Editing a minibinder against a Cupriavidus Rap1a immunity protein domain-containing protein

Target sequence: MKKLIITALGGALLSGNAMADIMWKDYRIAAATQKNEKEVDGLLDVYIAGATSSLGVANAQLQFDNKTLLYCQPGKLSLNPSNVRAMLDDRNSPVVAKFKDNMPLGMAIYYVLREAFPCK

Starting binder: EFEYQKFFRELLKKNPKKAYELRKKFQQEAYDELEKNPDVDNVDSDEWLEYQFKKNKDKYKKLAEEQ

Predicted structure:
């Protein structure tokens, strides 16, 4: 069981398939069954850091273009992946409660950031 | 491990609904204070949240116990 789950998660991250990403279901299973597994936590942190960085670049472009931002993170704040994981793990979040099993994890990250950092 | 992380992790085990509500309130208040602070140029989210949690620990402990 543990080896099969780790292999599946690692395979998804290493495949480089732009259309096949980590899905919300995969995150939920990993978070529930492999908590504190160093390799799994490290892979999830790298994914979250990359997704957050990419969303930050998109926001920077929107700001440059004077357009509405995706979310409004304080400019002085450097967001830590552990903080994002806490948001994703919040079982009573009405935002998280709506996530579908096949939702890409990057989209889930976007939605929790939008909840945490609302724009006026 | 930061003290604020332990606090909210333990609260999540005991009262998940309260944990969501209080963590959201805590983070919003901490980030509002960051935007007001002219002396801070850039800060890690965990370090800033820890600073704000320690500064307001009694407040959040009391709120966590409210029904």
């Amino acid at each position: 069981m543990k080896k099969l789950i780790i292999t599946a998660l690692g395979g998804a991250l290493l495949s480089g398939n732009a259309m096949a990403d980590i899905m919300w279901k995969d995150y939920r299973i990993a978070a529930a069954t492999q908590k504190n597994e160093k390799e799994v936590d490290g892979l999830l942190d790298v994914y979250i850091a990359g997704a957050t960085s990419s969303l930050g670049v998109a926001n920077a472009q929107l700001q440059f273009d004077n357009k509405t931002l995706l979310y409004c993170q304080p400019g002085k704040l450097s967001l830590n992946p552990s903080n994002v994981r806490a948001m994703l793990d919040d079982r009573n979040s009405p935002v998280v409660a709506k996530f579908k099993d096949n939702m890409p994890l990057g989209m889930a990250i976007y939605y929790v950031l939008r909840e945490a950092f609302p724009c006026k | 491990e930061f003290e604020y992380q332990k606090f909210f992790r333990e609260l999540l085990k005991k009262n998940p609904k309260k944990a969501y509500e209080l963590r959201k309130k805590f983070q919003q208040e901490a980030y509002d204070e960051l935007e007001k602070n002219p002396d801070v140029d850039n800060v890690d989210s965990d370090e800033w949240l820890e600073y704000q949690f320690k500064k307001n620990k009694d407040k959040y402990k009391k709120l966590a116990e409210e029904q």

All structures and binding effects described here are computed rather than measured.

Step 1. How would D46I/L49A change the binder's engagement with the target? Prediction: It weakens engagement. Both edits fall in binder helix 3, one removing a charge and the other shortening a hydrophobic side chain. Neither this variant nor the starting design, our first baseline, has a reliable placement on the target, so contacts cannot explain the loss.

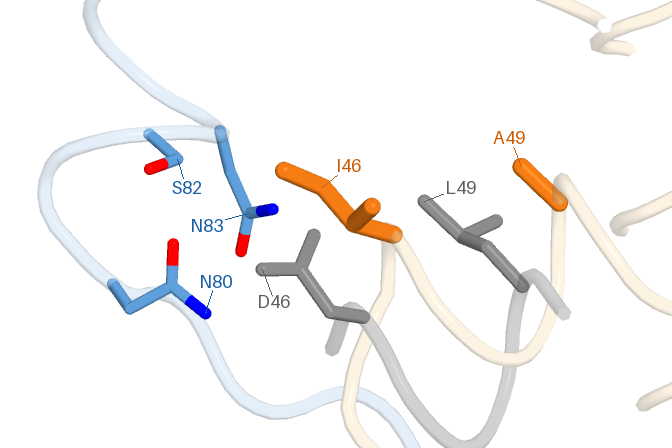
D46I/L49A is shown near target N80, S82 and N83, with old side chains gray, new ones orange and target residues blue. Only one of the repeated predictions is pictured each time, with dashes for its possible hydrogen bonds; the text counts only contacts that most of the models share.

Step 2. Does Y31V/D44K/L49R hurt binding? Prediction: Yes, it does. The binder loses an aromatic ring in helix 2, reverses a loop charge and gains a positive charge in helix 3. With the bound arrangement still uncertain, no single edit can be blamed.

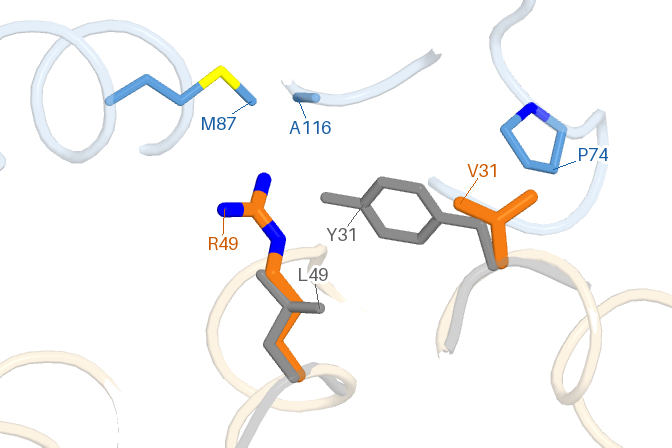
Y31V/L49R is shown near target P74, M87 and A116, with the old binder laid onto the new pose.

Step 3. Does V43P retain, exceed or fall short of the baseline's binding? Prediction: It falls short. Proline restricts the binder loop before helix 3 and removes a backbone hydrogen-bond donor. Either could matter, but there are no trustworthy contacts to check.

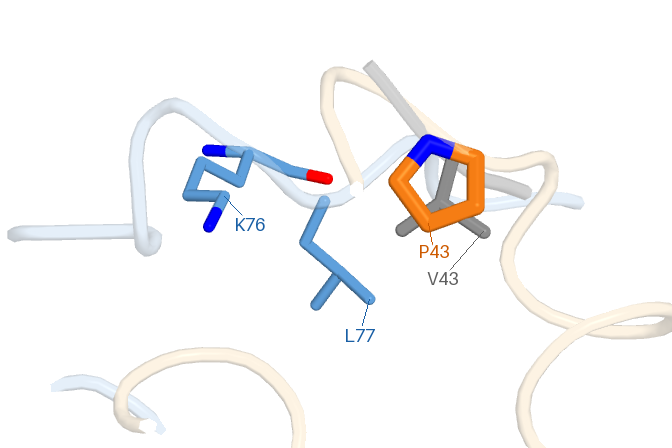
V43P is shown beside target K76 and L77.

Step 4. For binding, is K24R/V43A/S45A an upgrade or a downgrade? Prediction: Neither, roughly a sideways move. Binder helix 2 keeps its positive charge, while side chains shrink in the loop and helix 3. No clear binding mode emerges, and the baseline stays.

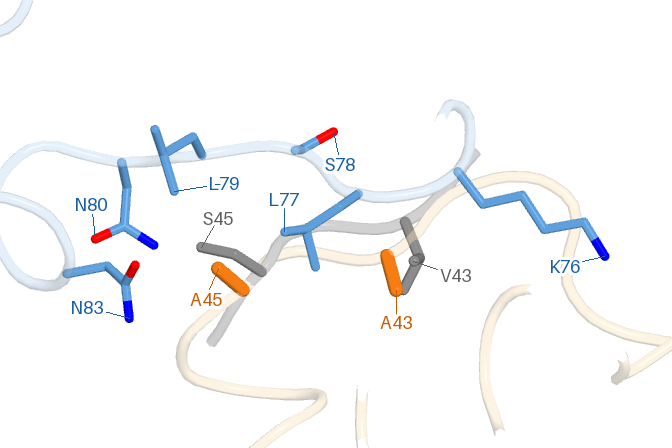
V43A/S45A is shown with target K76 through N80 and N83.

Step 5. Is D44Y likely to strengthen binding? Prediction: No, it probably weakens it. A bulky aromatic replaces a small acid in the binder loop, but the placement is too uncertain to reveal why that costs.

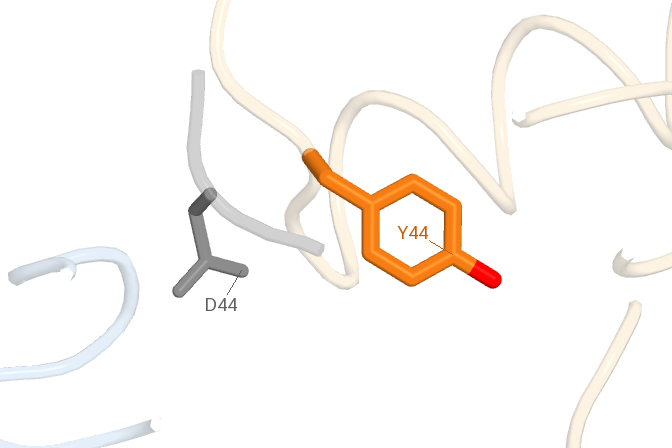
D44Y is shown with the old binder laid onto the new pose and no target residue close enough to draw.

Step 6. How would L12I/N37P change engagement? Prediction: It weakens engagement. A side-chain branch moves closer to the backbone in binder helix 1, and proline enters the loop. Again, no dependable contacts explain the result.

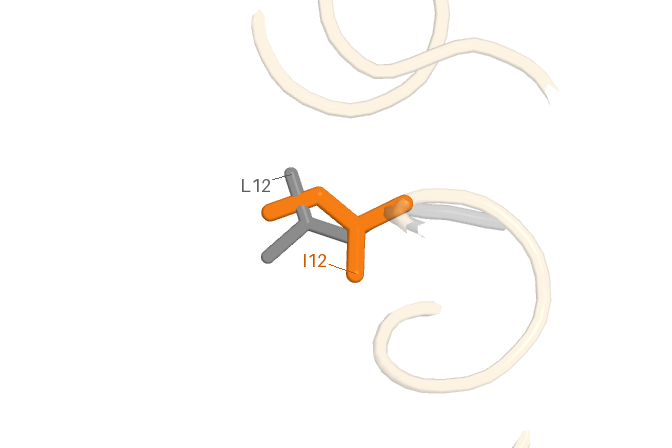
L12I is shown with the old binder overlaid on the new pose and no target residue within drawing range.

Step 7. Does S45L hurt binding? Prediction: No, it helps, and this variant becomes the baseline. The binder now takes a well-defined position. Its L45, in helix 3, forms a backbone-to-backbone hydrogen bond with target S78 and rests against target N83 and F117. Serine has the same backbone groups, so the likely advantage is leucine's larger nonpolar side chain anchoring this segment.

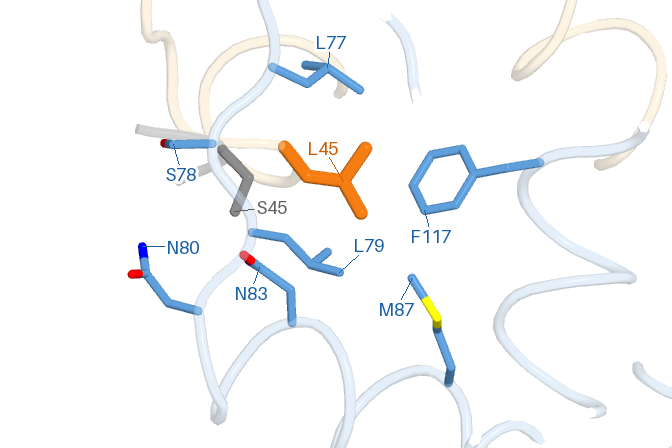
S45L is shown among target L77 through N80, N83, M87 and F117.

Step 8. Does F8H/L45T retain, exceed or fall short of the baseline's binding? Prediction: It falls short. The placement becomes uncertain again. In the baseline, binder F8 in helix 1 only grazes target N92, whereas L45 engages target S78, N83 and F117. Swapping that leucine for a shorter, more polar threonine is the likelier cause, though the edits are not separated.

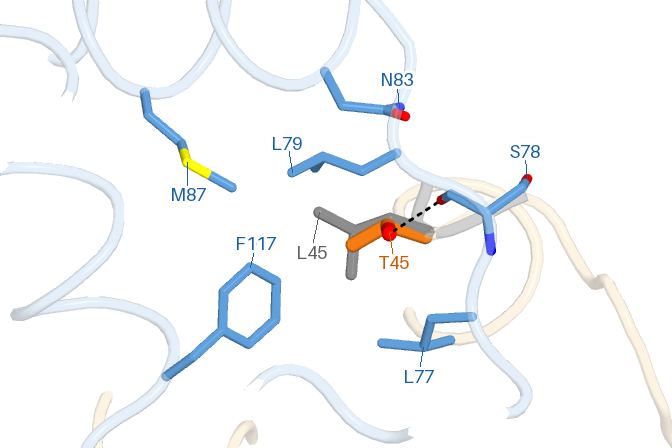
L45T is shown with target S78, L79, N83 and F117.

Step 9. Is L34Y an upgrade or a downgrade for binding? Prediction: A large downgrade. Binder L34, in helix 2, lies against target K76 and L77, and with tyrosine there the binder has no convincing placement. The larger, rigid ring may fit poorly against this target loop.

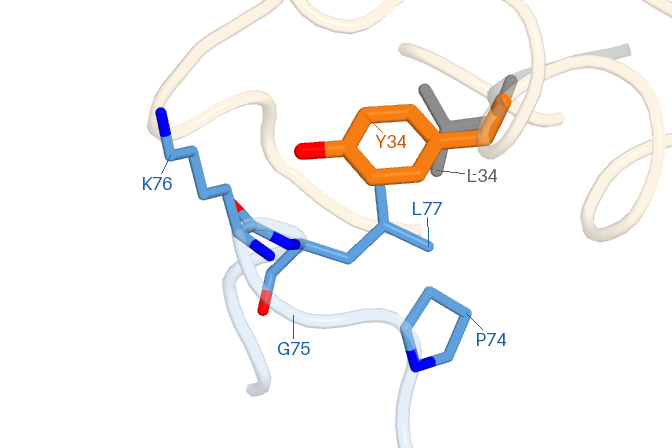
L34Y is shown beside target P74 through L77.

Step 10. Is R23K/D46L likely to strengthen binding? Prediction: Yes, and both edits join the baseline. In binder helix 2, lysine preserves arginine's salt bridge to target D90. In helix 3, L46 trades aspartate's hydrogen bond to target N83 for packing against N83 and A86. Covering that helical surface with a nonpolar side chain may help, although either edit could contribute.

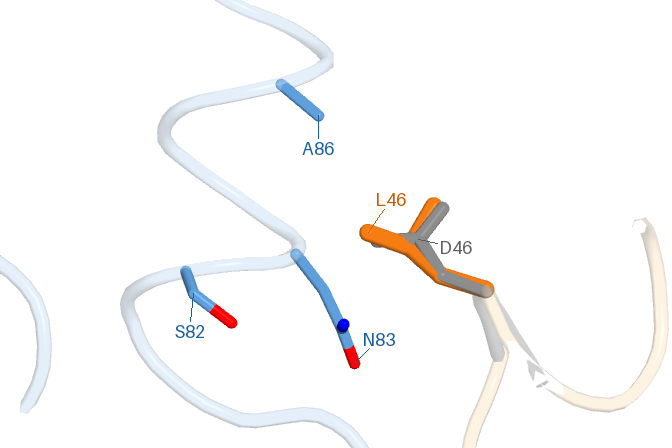
D46L is shown near target S82, N83 and A86.

Step 11. How would L12H change engagement? Prediction: It greatly strengthens engagement, and H12 is carried forward. Leucine in binder helix 1 touches target R91 and N92, while histidine both touches N92 and hydrogen-bonds to it. A polar ring plausibly suits that amide better. The gain comes even though binder D44 loses a backbone hydrogen bond to target S78 and binder L46 leaves target A86.

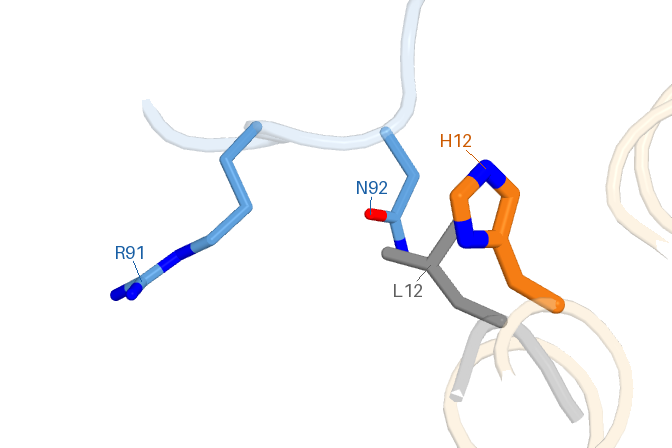
L12H is shown beside target R91 and N92.

Step 12. Does H12K/N42D hurt binding? Prediction: Yes, badly. Binder K12 still touches target N92 but lacks histidine's hydrogen bond. In the binder loop, D42 keeps the backbone pairing with target K76. The missing bond is a plausible cause, although the new charges could also matter.

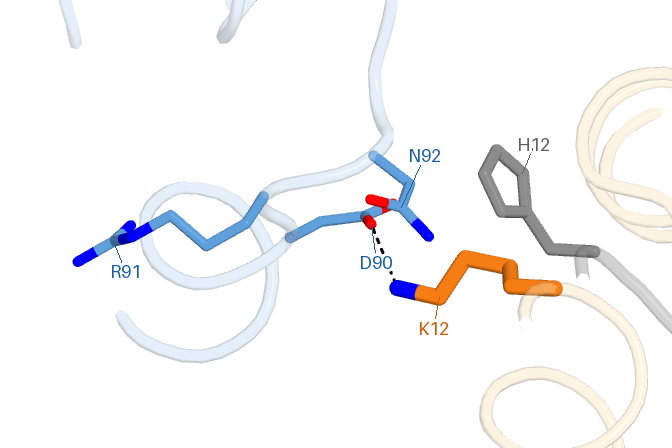
H12K is shown with target D90, R91 and N92.

Step 13. Does Y20F/N42K retain, exceed or fall short of the baseline's binding? Prediction: It falls far short. In binder helix 2, F20 stays against target P94 but loses tyrosine's packing and hydrogen bond with target E115. Binder K42 gives up backbone pairing with target K76, instead bonding to the G75 backbone and leaning on K76 and S78. New contacts from binder V40, L45 and L46 do not compensate, and either edit could be responsible.

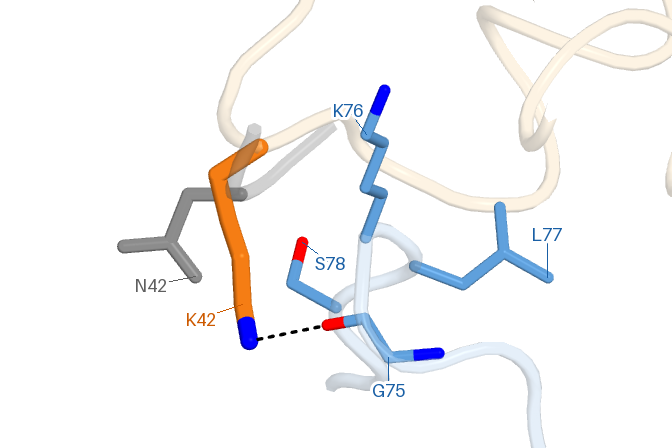
N42K is shown beside target G75 through S78.

Step 14. For binding, is K24F/D41L/V43I an upgrade or a downgrade? Prediction: A steep downgrade. Binder F24 contacts target P118 in place of lysine's hydrogen bond to the E115 backbone. In the binder loop, position 41 remains peripheral, and I43 keeps its backbone bonds but loses valine's contact with target L77. Binder N42 also loses its pairing with target K76, while binder V40 gains a bond there. This altered loop fit may contribute.

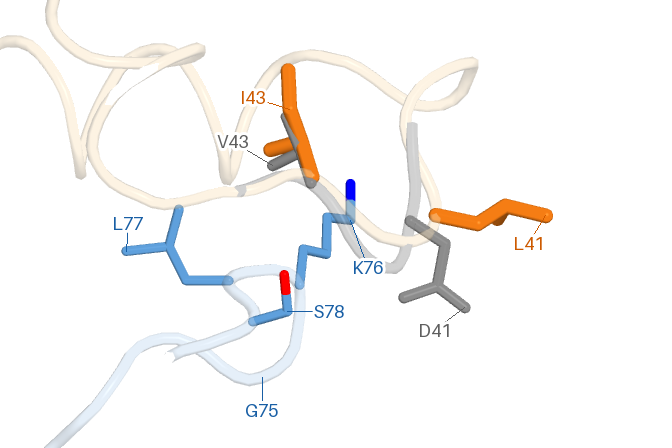
D41L/V43I is shown along target G75 through S78.

Step 15. Is K24R/V43I/L45K likely to strengthen binding? Prediction: No, it probably weakens it greatly. The binder can no longer be placed reliably. Lysine brings a charge to where binder L45 nestles among target L79, N83 and F117, a likely mismatch. The other edits may contribute too, since baseline K24 bonds to target E115, and V43 to target K76 and S78.

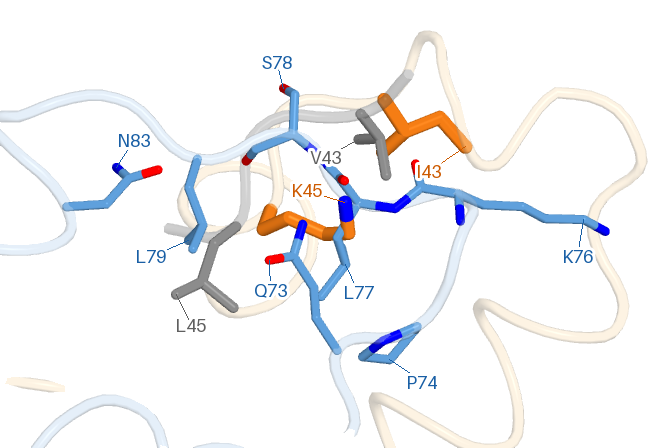
V43I/L45K is shown near target K76 through L79 and N83, with the variant laid onto the earlier design's pose.

Step 16. How would Y4F/Y20I/N37D change engagement? Prediction: It strengthens engagement, and all three edits enter the baseline. Binder position 4, in helix 1, makes no lasting contact either way, and loop residue D37 keeps its backbone bond to target K76. Binder I20 stays against target P94, while positions 20 and 24 both lose their bonds to target E115. These contacts do not explain the gain, but they suggest that E115 is dispensable, which casts more suspicion on N42K in step 13.

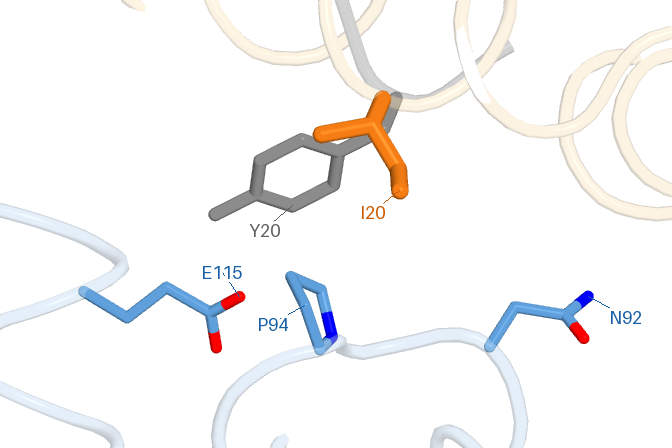
Y20I is shown with target N92, P94 and E115.

Step 17. Does L34Y/V43Y hurt binding? Prediction: Yes, severely. Binder Y34 still lies against target K76 and L77, but hydrogen-bonds to K76 through its side chain instead of its backbone. Binder Y43 keeps backbone pairing with target S78 and loses it with K76, and binder D37 loses its K76 bond too. Despite some new packing nearby, the bulky rings seem to disturb the fit along this target loop, consistent with L34Y alone in step 9.

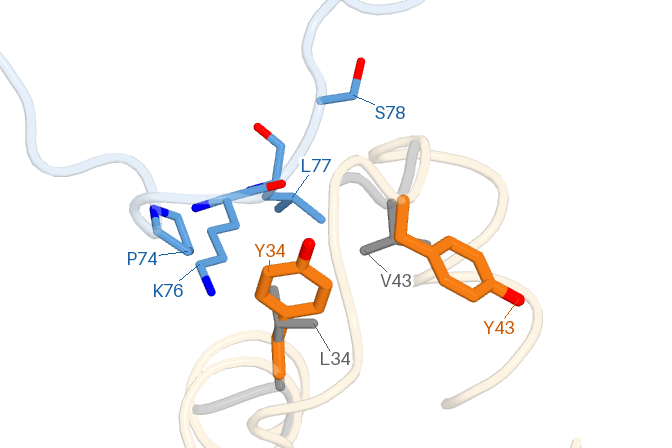
L34Y/V43Y is shown near target P74, K76, L77 and S78.

Step 18. Does L34H/L45V retain, exceed or fall short of the baseline's binding? Prediction: It falls far short. No well-defined binding mode remains. Histidine puts a polar ring where binder L34 meets target K76 and L77, and valine may be too short to reach target L79, N83 and F117 as L45 does. Their separate effects are unknown.

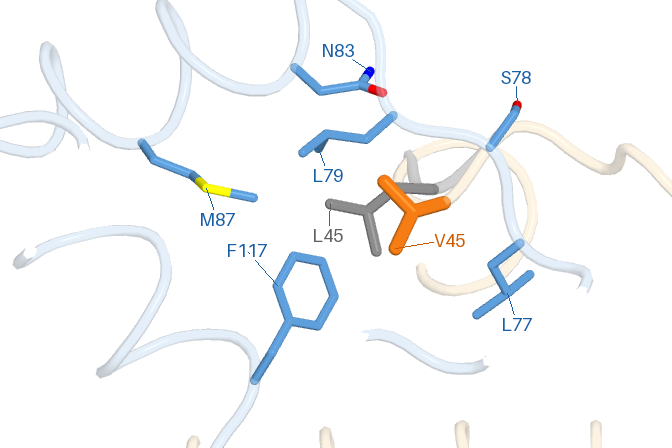
L45V is shown among target S78, L79, N83 and F117.

The best design overall comes from step 16. It carries Y4F/L12H/Y20I/R23K/N37D/S45L/D46L, has a confidently modelled interface, and is predicted to bind far better than the start.

Final binder: EFEFQKFFRELHKKNPKKAIELKKKFQQEAYDELEKDPDVDNVDLLEWLEYQFKKNKDKYKKLAEEQ

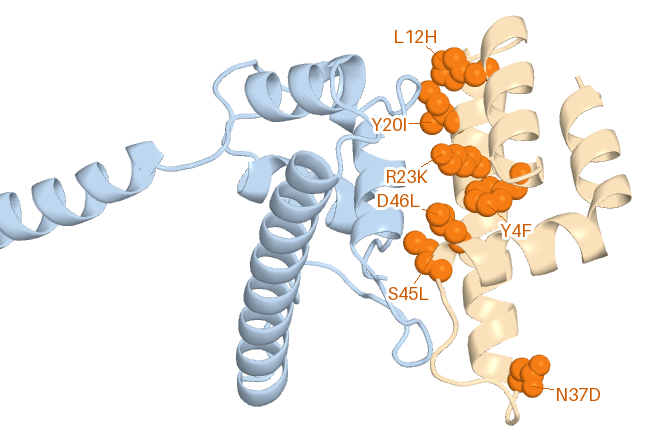
The whole final complex is shown with the target pale blue, the binder pale orange and side chains that differ from the start as orange spheres.

The predictions favor a binder whose backbone at positions 42, 43 and 45 pairs with the target loop at K76 and S78. Leucines flank this pairing: binder L45 against target L79, N83 and F117, and binder L34 against target K76 and L77. Histidine is favored at position 12, facing target N92, although its hydrogen bond is not evident in the final model. L45, L34 and H12 each have support from single edits.

With less direct evidence, the modelled interface also uses an aromatic Y31 against target P74, L77 and F117, a positive charge at 23 for target D90, and a small hydrogen-bonding D44 for target N80 and N83. Aliphatic side chains at binder positions 20 and 46 cover target P94 and N83, respectively. The predictions disfavor tyrosine at 34 and, in the starting design, proline at 43 or tyrosine at 44. Combined edits also argue for keeping N42 and V43, and for avoiding lysine at 12 and short, polar or charged replacements for L45.